User: The target is 3-hydroxyisobutyrate dehydrogenase from Zizania palustris.

Target sequence: MMLDAPMSGGVPAAEAGKLTFMVAKICNNMAMAISMLGVSEAFTLGQHLGIKHSVLTDIFNCSSARCWSSNTYNPVPGVMLGVPSSRNYDGGFTSKLMAKDLGLAMASASGVGFKCLIGSQALEIYRKLCDDGCELKDYSCAFRHYYASKDEK

Starting binder sequence: SDEVIVEYLIADLNQDAEIFKQQLPVLLKQLDPKAAVEILTALLEELEKENEKKPSEDIKEAIKFAEKYKKEYEKKLKEQRAAQ

Folding the sequences together gives this model.
Amino acid sequence: MMLDAPMSGGVPAAEAGKLTFMVAKICNNMAMAISMLGVSEAFTLGQHLGIKHSVLTDIFNCSSARCWSSNTYNPVPGVMLGVPSSRNYDGGFTSKLMAKDLGLAMASASGVGFKCLIGSQALEIYRKLCDDGCELKDYSCAFRHYYASKDEK
Amino acid sequence: SDEVIVEYLIADLNQDAEIFKQQLPVLLKQLDPKAAVEILTALLEELEKENEKKPSEDIKEAIKFAEKYKKEYEKKLKEQRAAQ
């Protein structure tokens, strides 16, 4: 692991630690974008099959689908208090910042010859979200923009 | 740059104050004391700007949290320099 590797040359530990943090954030944010989109799509499928979002949230949070996107940062308006989805997606982590980080992830992957299958699709989704006027909304607003019915908007 | 790192830390806070509180010590532990103090100084400057624009209890608590760590790392920096 690079965090435990001995320093070589004059490059200080500070620069290695800062780089590790930034790489970890880019990777984390790609994973969180994919997770948020996955949770949003699954909740929408469940709704079309007759399950309320609040009920499916409870089921997810007792099941193997439990994740931060469902139990802490739920994207559905009104399901969870204290998160951007219940305050018009204001605050939080903007879709513009998510698109930027996904762009950095794809550029980094290209530089090392790694193709991100799901990450590349997430980038397209978040860039379009920004183009559609949602760039300053929290990244969970992808639920409202792409998946929510008229009653939920 | 330190500005990018500060932007990520503030983004963590805006997303979830617990993420900010958990991530800040992890980052600082990877830095030498001088770099840690520099990051904390820049972070505090940005947090104070945010608190002036849109005050919140989360931002005020984050300021106190960052100030505690800055004091700790300033002490470590003084001890490091005294041992040289």

All structures and binding outcomes here are computed predictions, not measurements.

What happens to predicted binding with aspartate in place of the binder's Gln23 and leucine in place of its Gln30?

Advisor: It goes up, making this candidate the incumbent. Both glutamines, in helix 2, only graze the target. Asp23 forms a salt bridge with the target's Lys25 and rests on Phe21, while Leu30 covers the target's Gly17, Thr20 and Phe21. The binder's Tyr8 and Leu9 loosen their hold on that ring. Charge pairing and nonpolar burial may both help, but their shares are unknown.

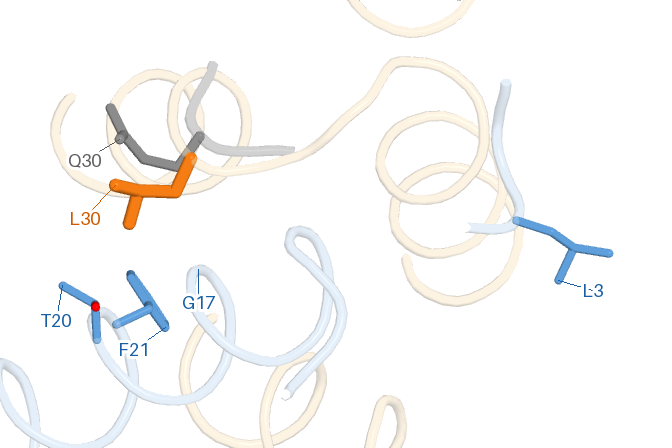
Leucine (orange) in place of Gln30 (gray), with the target's Gly17, Thr20 and Phe21 (blue). These views use one predicted model apiece and draw its polar contacts as dashes; the text goes by what most predictions agree on, which may be fewer bonds.

User: Is predicted binding diminished with histidine in place of Asp23?

Advisor: Yes, greatly, so the incumbent stays. Histidine loses the salt bridge to the target's Lys25 and the packing against Phe21. This lone swap suggests that the negative charge matters here.

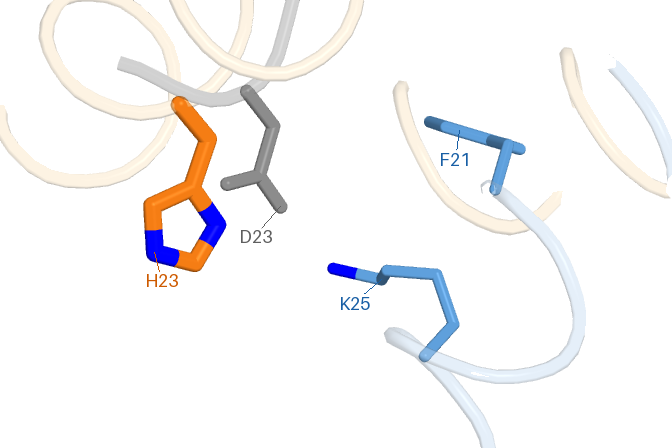
Histidine in place of Asp23, with the target's Phe21 and Lys25.

User: Is the predicted binding stronger or weaker with arginine in place of Gln84?

Advisor: Neither; it is about on par, and the swap is dropped. At the binder's tail, neither side chain keeps a steady contact with the target.

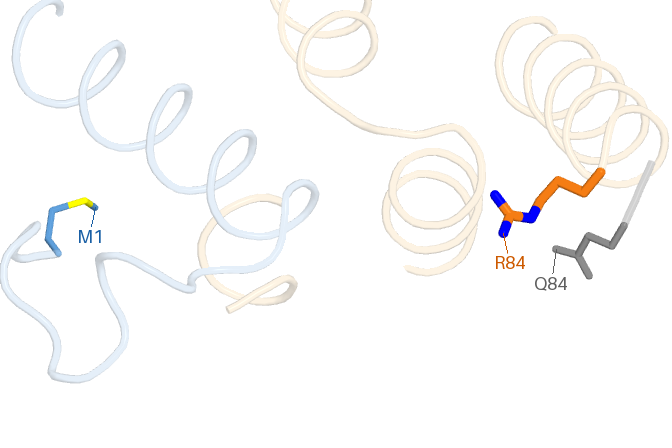
Arginine in place of Gln84, with the target's Met1.

User: True or false: phenylalanine in place of Val4 and valine in place of Leu30 would outperform the incumbent.

Advisor: False; this candidate is predicted to fall far short and is discarded. In helix 1, Val4 skims the target's Met22, and Phe4 only skims Met22 and Lys100. The shorter Val30 keeps the target's Gly17 but loses Thr20 and Phe21. That lost cover is a plausible cause, though Phe4 may contribute.

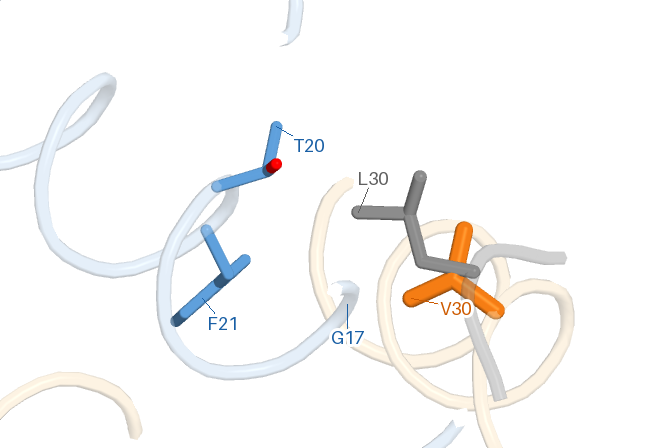
Valine in place of Leu30, with the target's Gly17, Thr20 and Phe21.

User: With methionine in place of Leu9 and isoleucine in place of Ala11, is the binder expected to attach better?

Advisor: No, about as before, so neither is kept. Met9, like leucine, just brushes the target's Phe21. Ile11 retains alanine's contact with the target's Phe93 and adds Leu97, with no evident net benefit.

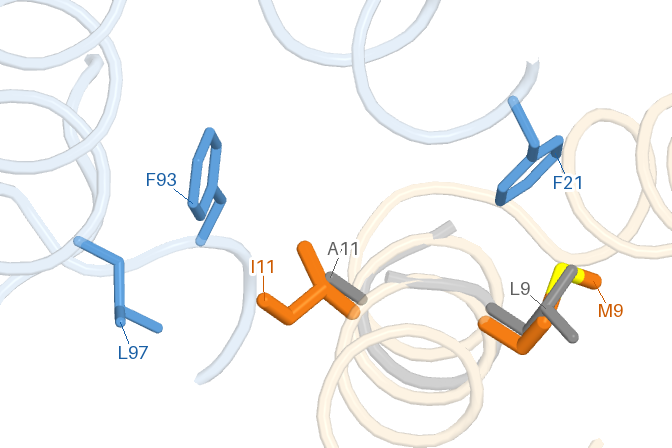
Isoleucine in place of Ala11 and methionine in place of Leu9, with the target's Phe21, Phe93 and Leu97.

User: How does methionine in place of Tyr8 fare against the incumbent?

Advisor: It fares better in the prediction and takes over. Tyrosine, in helix 1, lies against the target's Lys25 and hydrogen-bonds to Asp101. Methionine gives up Asp101 and settles against the target's Met22 and Lys25, while the binder's Asn14 leaves the target's Gly92. A flexible nonpolar chain may fit here well enough to outweigh the lost hydrogen bond.

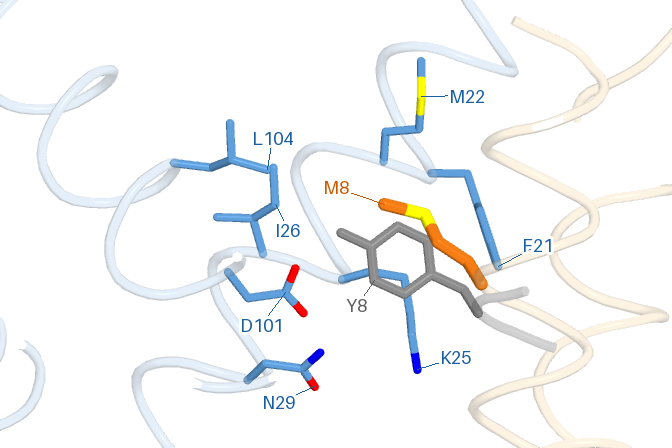
Methionine in place of Tyr8, with target residues including Met22, Lys25 and Asp101.

User: What happens to predicted binding with lysine in place of Asp2 and glutamine in place of Ile39?

Advisor: It stays put, as does the incumbent. Lys2 loses aspartate's salt bridge to the target's Lys18, and Gln39, in helix 3, only grazes that lysine where isoleucine packs against it. The binder's Ile5 and Leu31 also slip off the target's Phe21 and Lys18, respectively. The contacts don't explain why these losses cost so little.

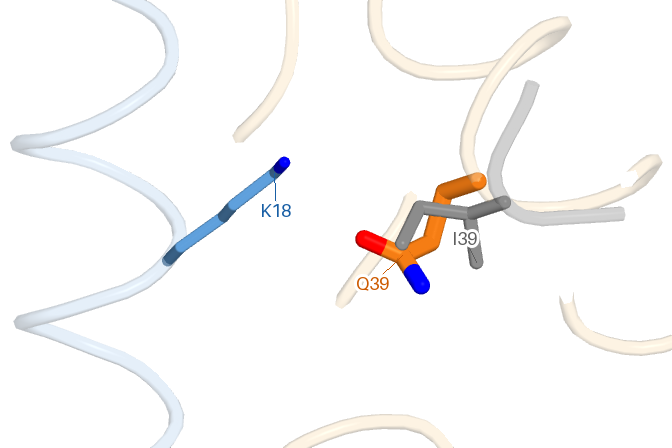
Glutamine in place of Ile39, with the target's Lys18.

User: Is predicted binding diminished with valine in place of both Ser1 and Asp23?

Advisor: Yes, sharply, and the candidate is set aside. Val1 lies against the target's Lys18 and Met22, where serine hardly reaches Met22, and the binder's Glu7 gains a salt bridge to the target's Lys100. But Val23 loses the target's Lys25 and Phe21. Given the histidine result, removing Asp23 is the likelier cause.

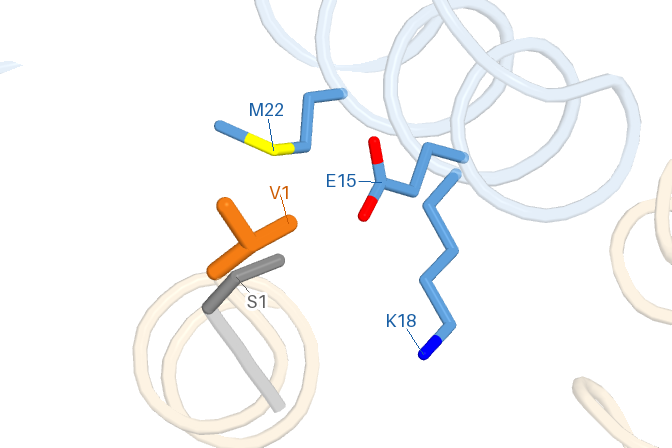
Valine in place of Ser1, with the target's Glu15, Lys18 and Met22.

User: Is methionine in place of both Gln15 and Ile39 predicted to bind more strongly or more weakly?

Advisor: More strongly, and both swaps carry forward. At the end of helix 1, Met15 keeps glutamine's contacts with the target's Trp68, Tyr73 and Phe93 and adds Met32. Met39 rests on the target's Lys18 as isoleucine does, and the binder's Glu7 pairs with the target's Lys100. Methionine plausibly suits that aromatic cluster better than an amide, though neither swap is isolated.

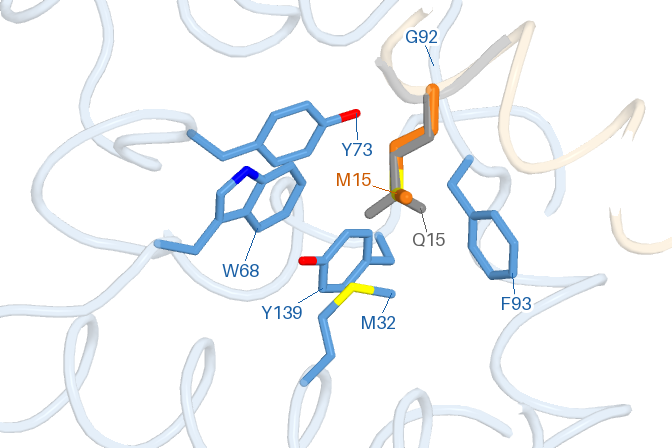
Methionine in place of Gln15, with target residues including Met32, Trp68, Tyr73 and Phe93.

User: True or false: aspartate in place of Glu61 would outperform the incumbent.

Advisor: False; a tie is predicted, and Glu61 stays. This helix 4 position holds no steady target contact with either acid.

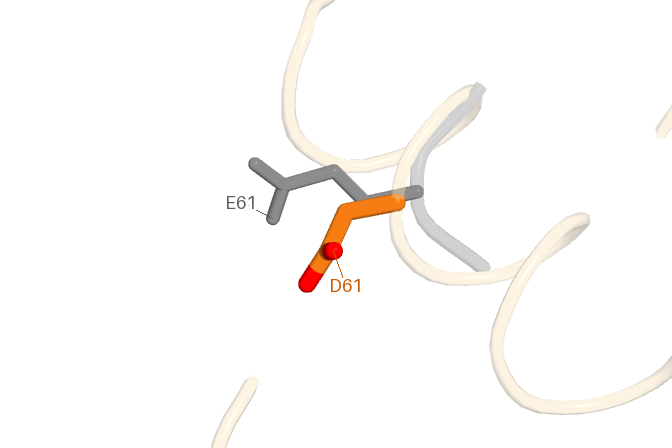
Aspartate in place of Glu61, with no target residue close enough to draw.

User: With serine in place of Ile19 and arginine in place of Leu30, is the binder expected to attach better?

Advisor: No, far less well, so the incumbent holds. Ser19, in helix 2, loses isoleucine's light touch on the target's Lys25 and Trp68. Arg30 keeps the target's Gly17 and Thr20 but loses Phe21, as valine does. That ring seems to want a leucine-like partner, although the serine may share the blame.

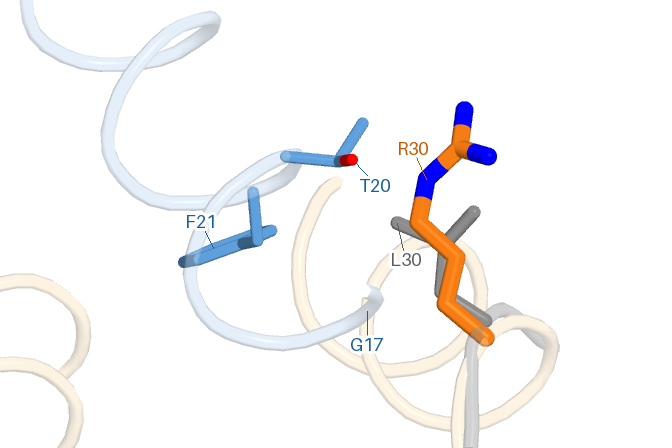
Arginine in place of Leu30, with the target's Gly17, Thr20 and Phe21.

User: How does the candidate with lysine in place of Glu52 and alanine in place of Lys78 fare?

Advisor: About equally in the prediction, and it is not adopted. These positions, in helices 3 and 4, have no lasting target contact before or after.

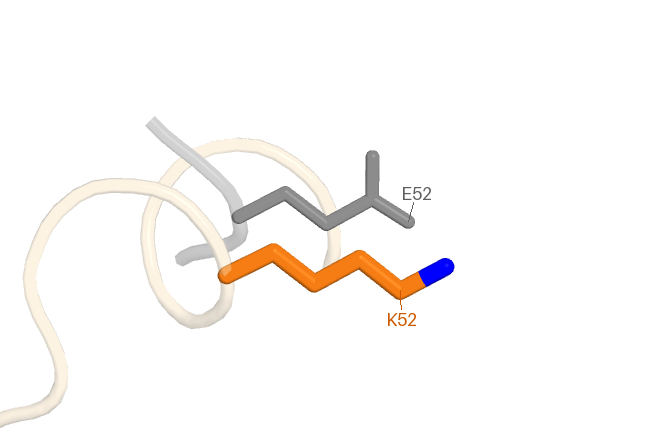
Lysine in place of Glu52, with no target residue close enough to draw.

User: What happens to predicted binding with glutamate in place of Arg81?

Advisor: It holds level, and Arg81 remains. Neither residue engages the target from this spot in helix 4, which probably explains the indifference to charge.

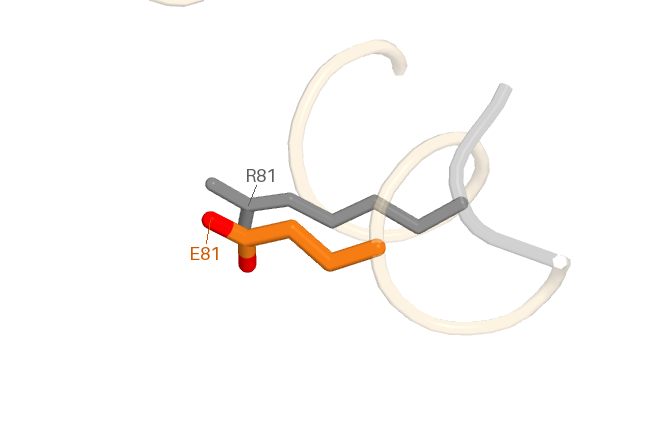
Glutamate in place of Arg81, with no target residue close enough to draw.

User: Is predicted binding diminished with lysine in place of Asp12?

Advisor: Yes, heavily, and the incumbent stands. Asp12, in helix 1, forms a salt bridge with the target's Lys25; lysine puts a like charge there instead. It hydrogen-bonds to the target's Asn29, and the binder's Leu9 and Met15 gain the target's Phe21 and Tyr139, respectively. However, the binder's Val4, Glu7 and Met8 lose their respective target partners Met22, Lys100 and Lys25. Repulsion probably unsettles the helix's seating.

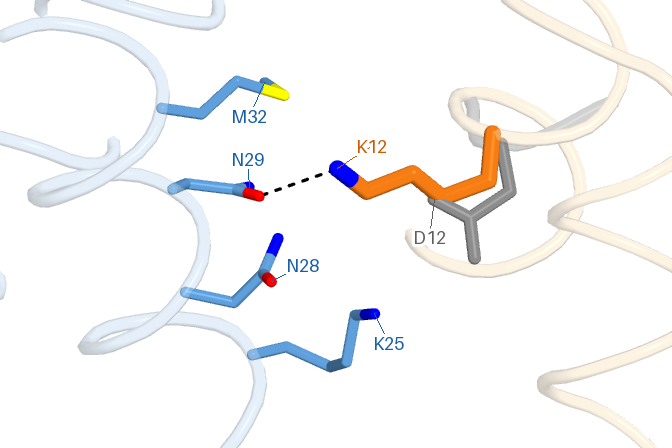
Lysine in place of Asp12, with the target's Lys25, Asn28, Asn29 and Met32.

User: Is predicted binding stronger or weaker with asparagine in place of the binder's Gln22 and lysine in place of its Pro25?

Advisor: Stronger, so this becomes the incumbent. Neither helix 2 position steadily touches the target, before or after. Elsewhere, the binder's Asp16 gains a hydrogen bond to the target's Trp68, and its Glu7 loses the target's Lys100. Removing a proline might steady the helix, but the contacts leave the cause open.

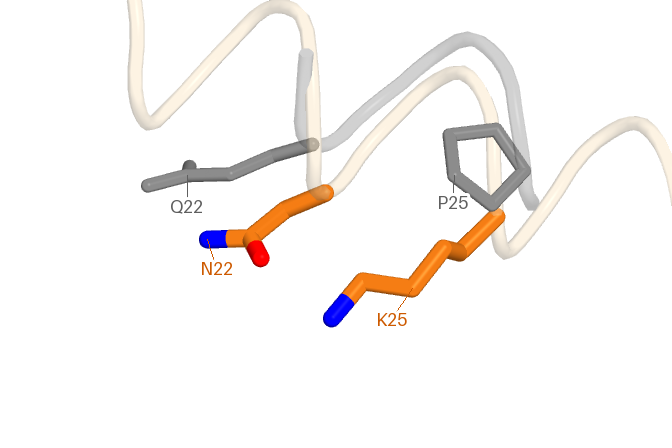
Asparagine in place of Gln22 and lysine in place of Pro25, with no target residue close enough to draw.

User: True or false: asparagine in place of Met15 and glycine in place of Asp16 would outperform the incumbent.

Advisor: False; it is predicted to do much worse and is dropped. Asn15 keeps the target's Trp68 and Phe93 and hydrogen-bonds to Tyr73, but loses Met32. Gly16, in the loop, gives up aspartate's hydrogen bond and packing with the target's Trp68, and the binder's Ile19 leaves that ring too. Thinner cover of this patch or a floppier loop could be responsible.

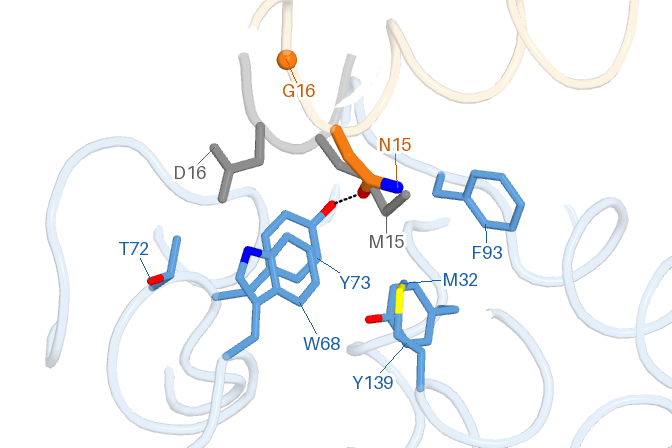
Asparagine in place of Met15 and glycine in place of Asp16, with target residues including Met32, Trp68, Tyr73 and Phe93.

User: Which design is best overall, and what does this target want?

Advisor: The best carries Met8, Met15, Asn22, Asp23, Lys25, Leu30 and Met39, and is predicted to bind far better than the start, with a confidently modelled interface.

Final binder sequence: SDEVIVEMLIADLNMDAEIFKNDLKVLLKLLDPKAAVEMLTALLEELEKENEKKPSEDIKEAIKFAEKYKKEYEKKLKEQRAAQ

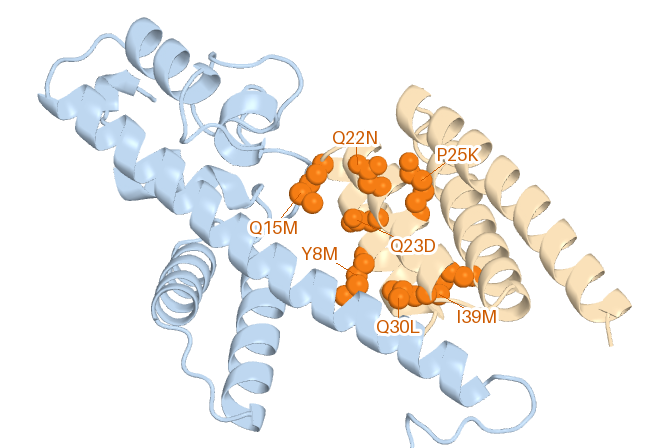
The whole final complex, with the target pale blue, the binder pale orange and side chains that differ from the start as orange spheres.

The predictions favor aspartates at binder positions 12 and 23, both paired with the target's Lys25. Around them, they favor nonpolar side chains: Met8, alongside Val4 and Ile5, on the target's Met22; Leu27 and Leu30 on its Phe21; and Met15 among its Met32, Trp68, Tyr73 and Phe93. The binder's Asp16 and Ile19 complete the cover of the target's Trp68. Contacts with the target's Lys18 appear more forgiving, and the swaps in helix 4 and the tail make little difference.

The predictions argue against a positive charge at binder position 12 or losing the acid at 23. Less certainly, because those swaps come in pairs, they disfavor a short or charged residue at 30 and small side chains at 15, 16 and 19.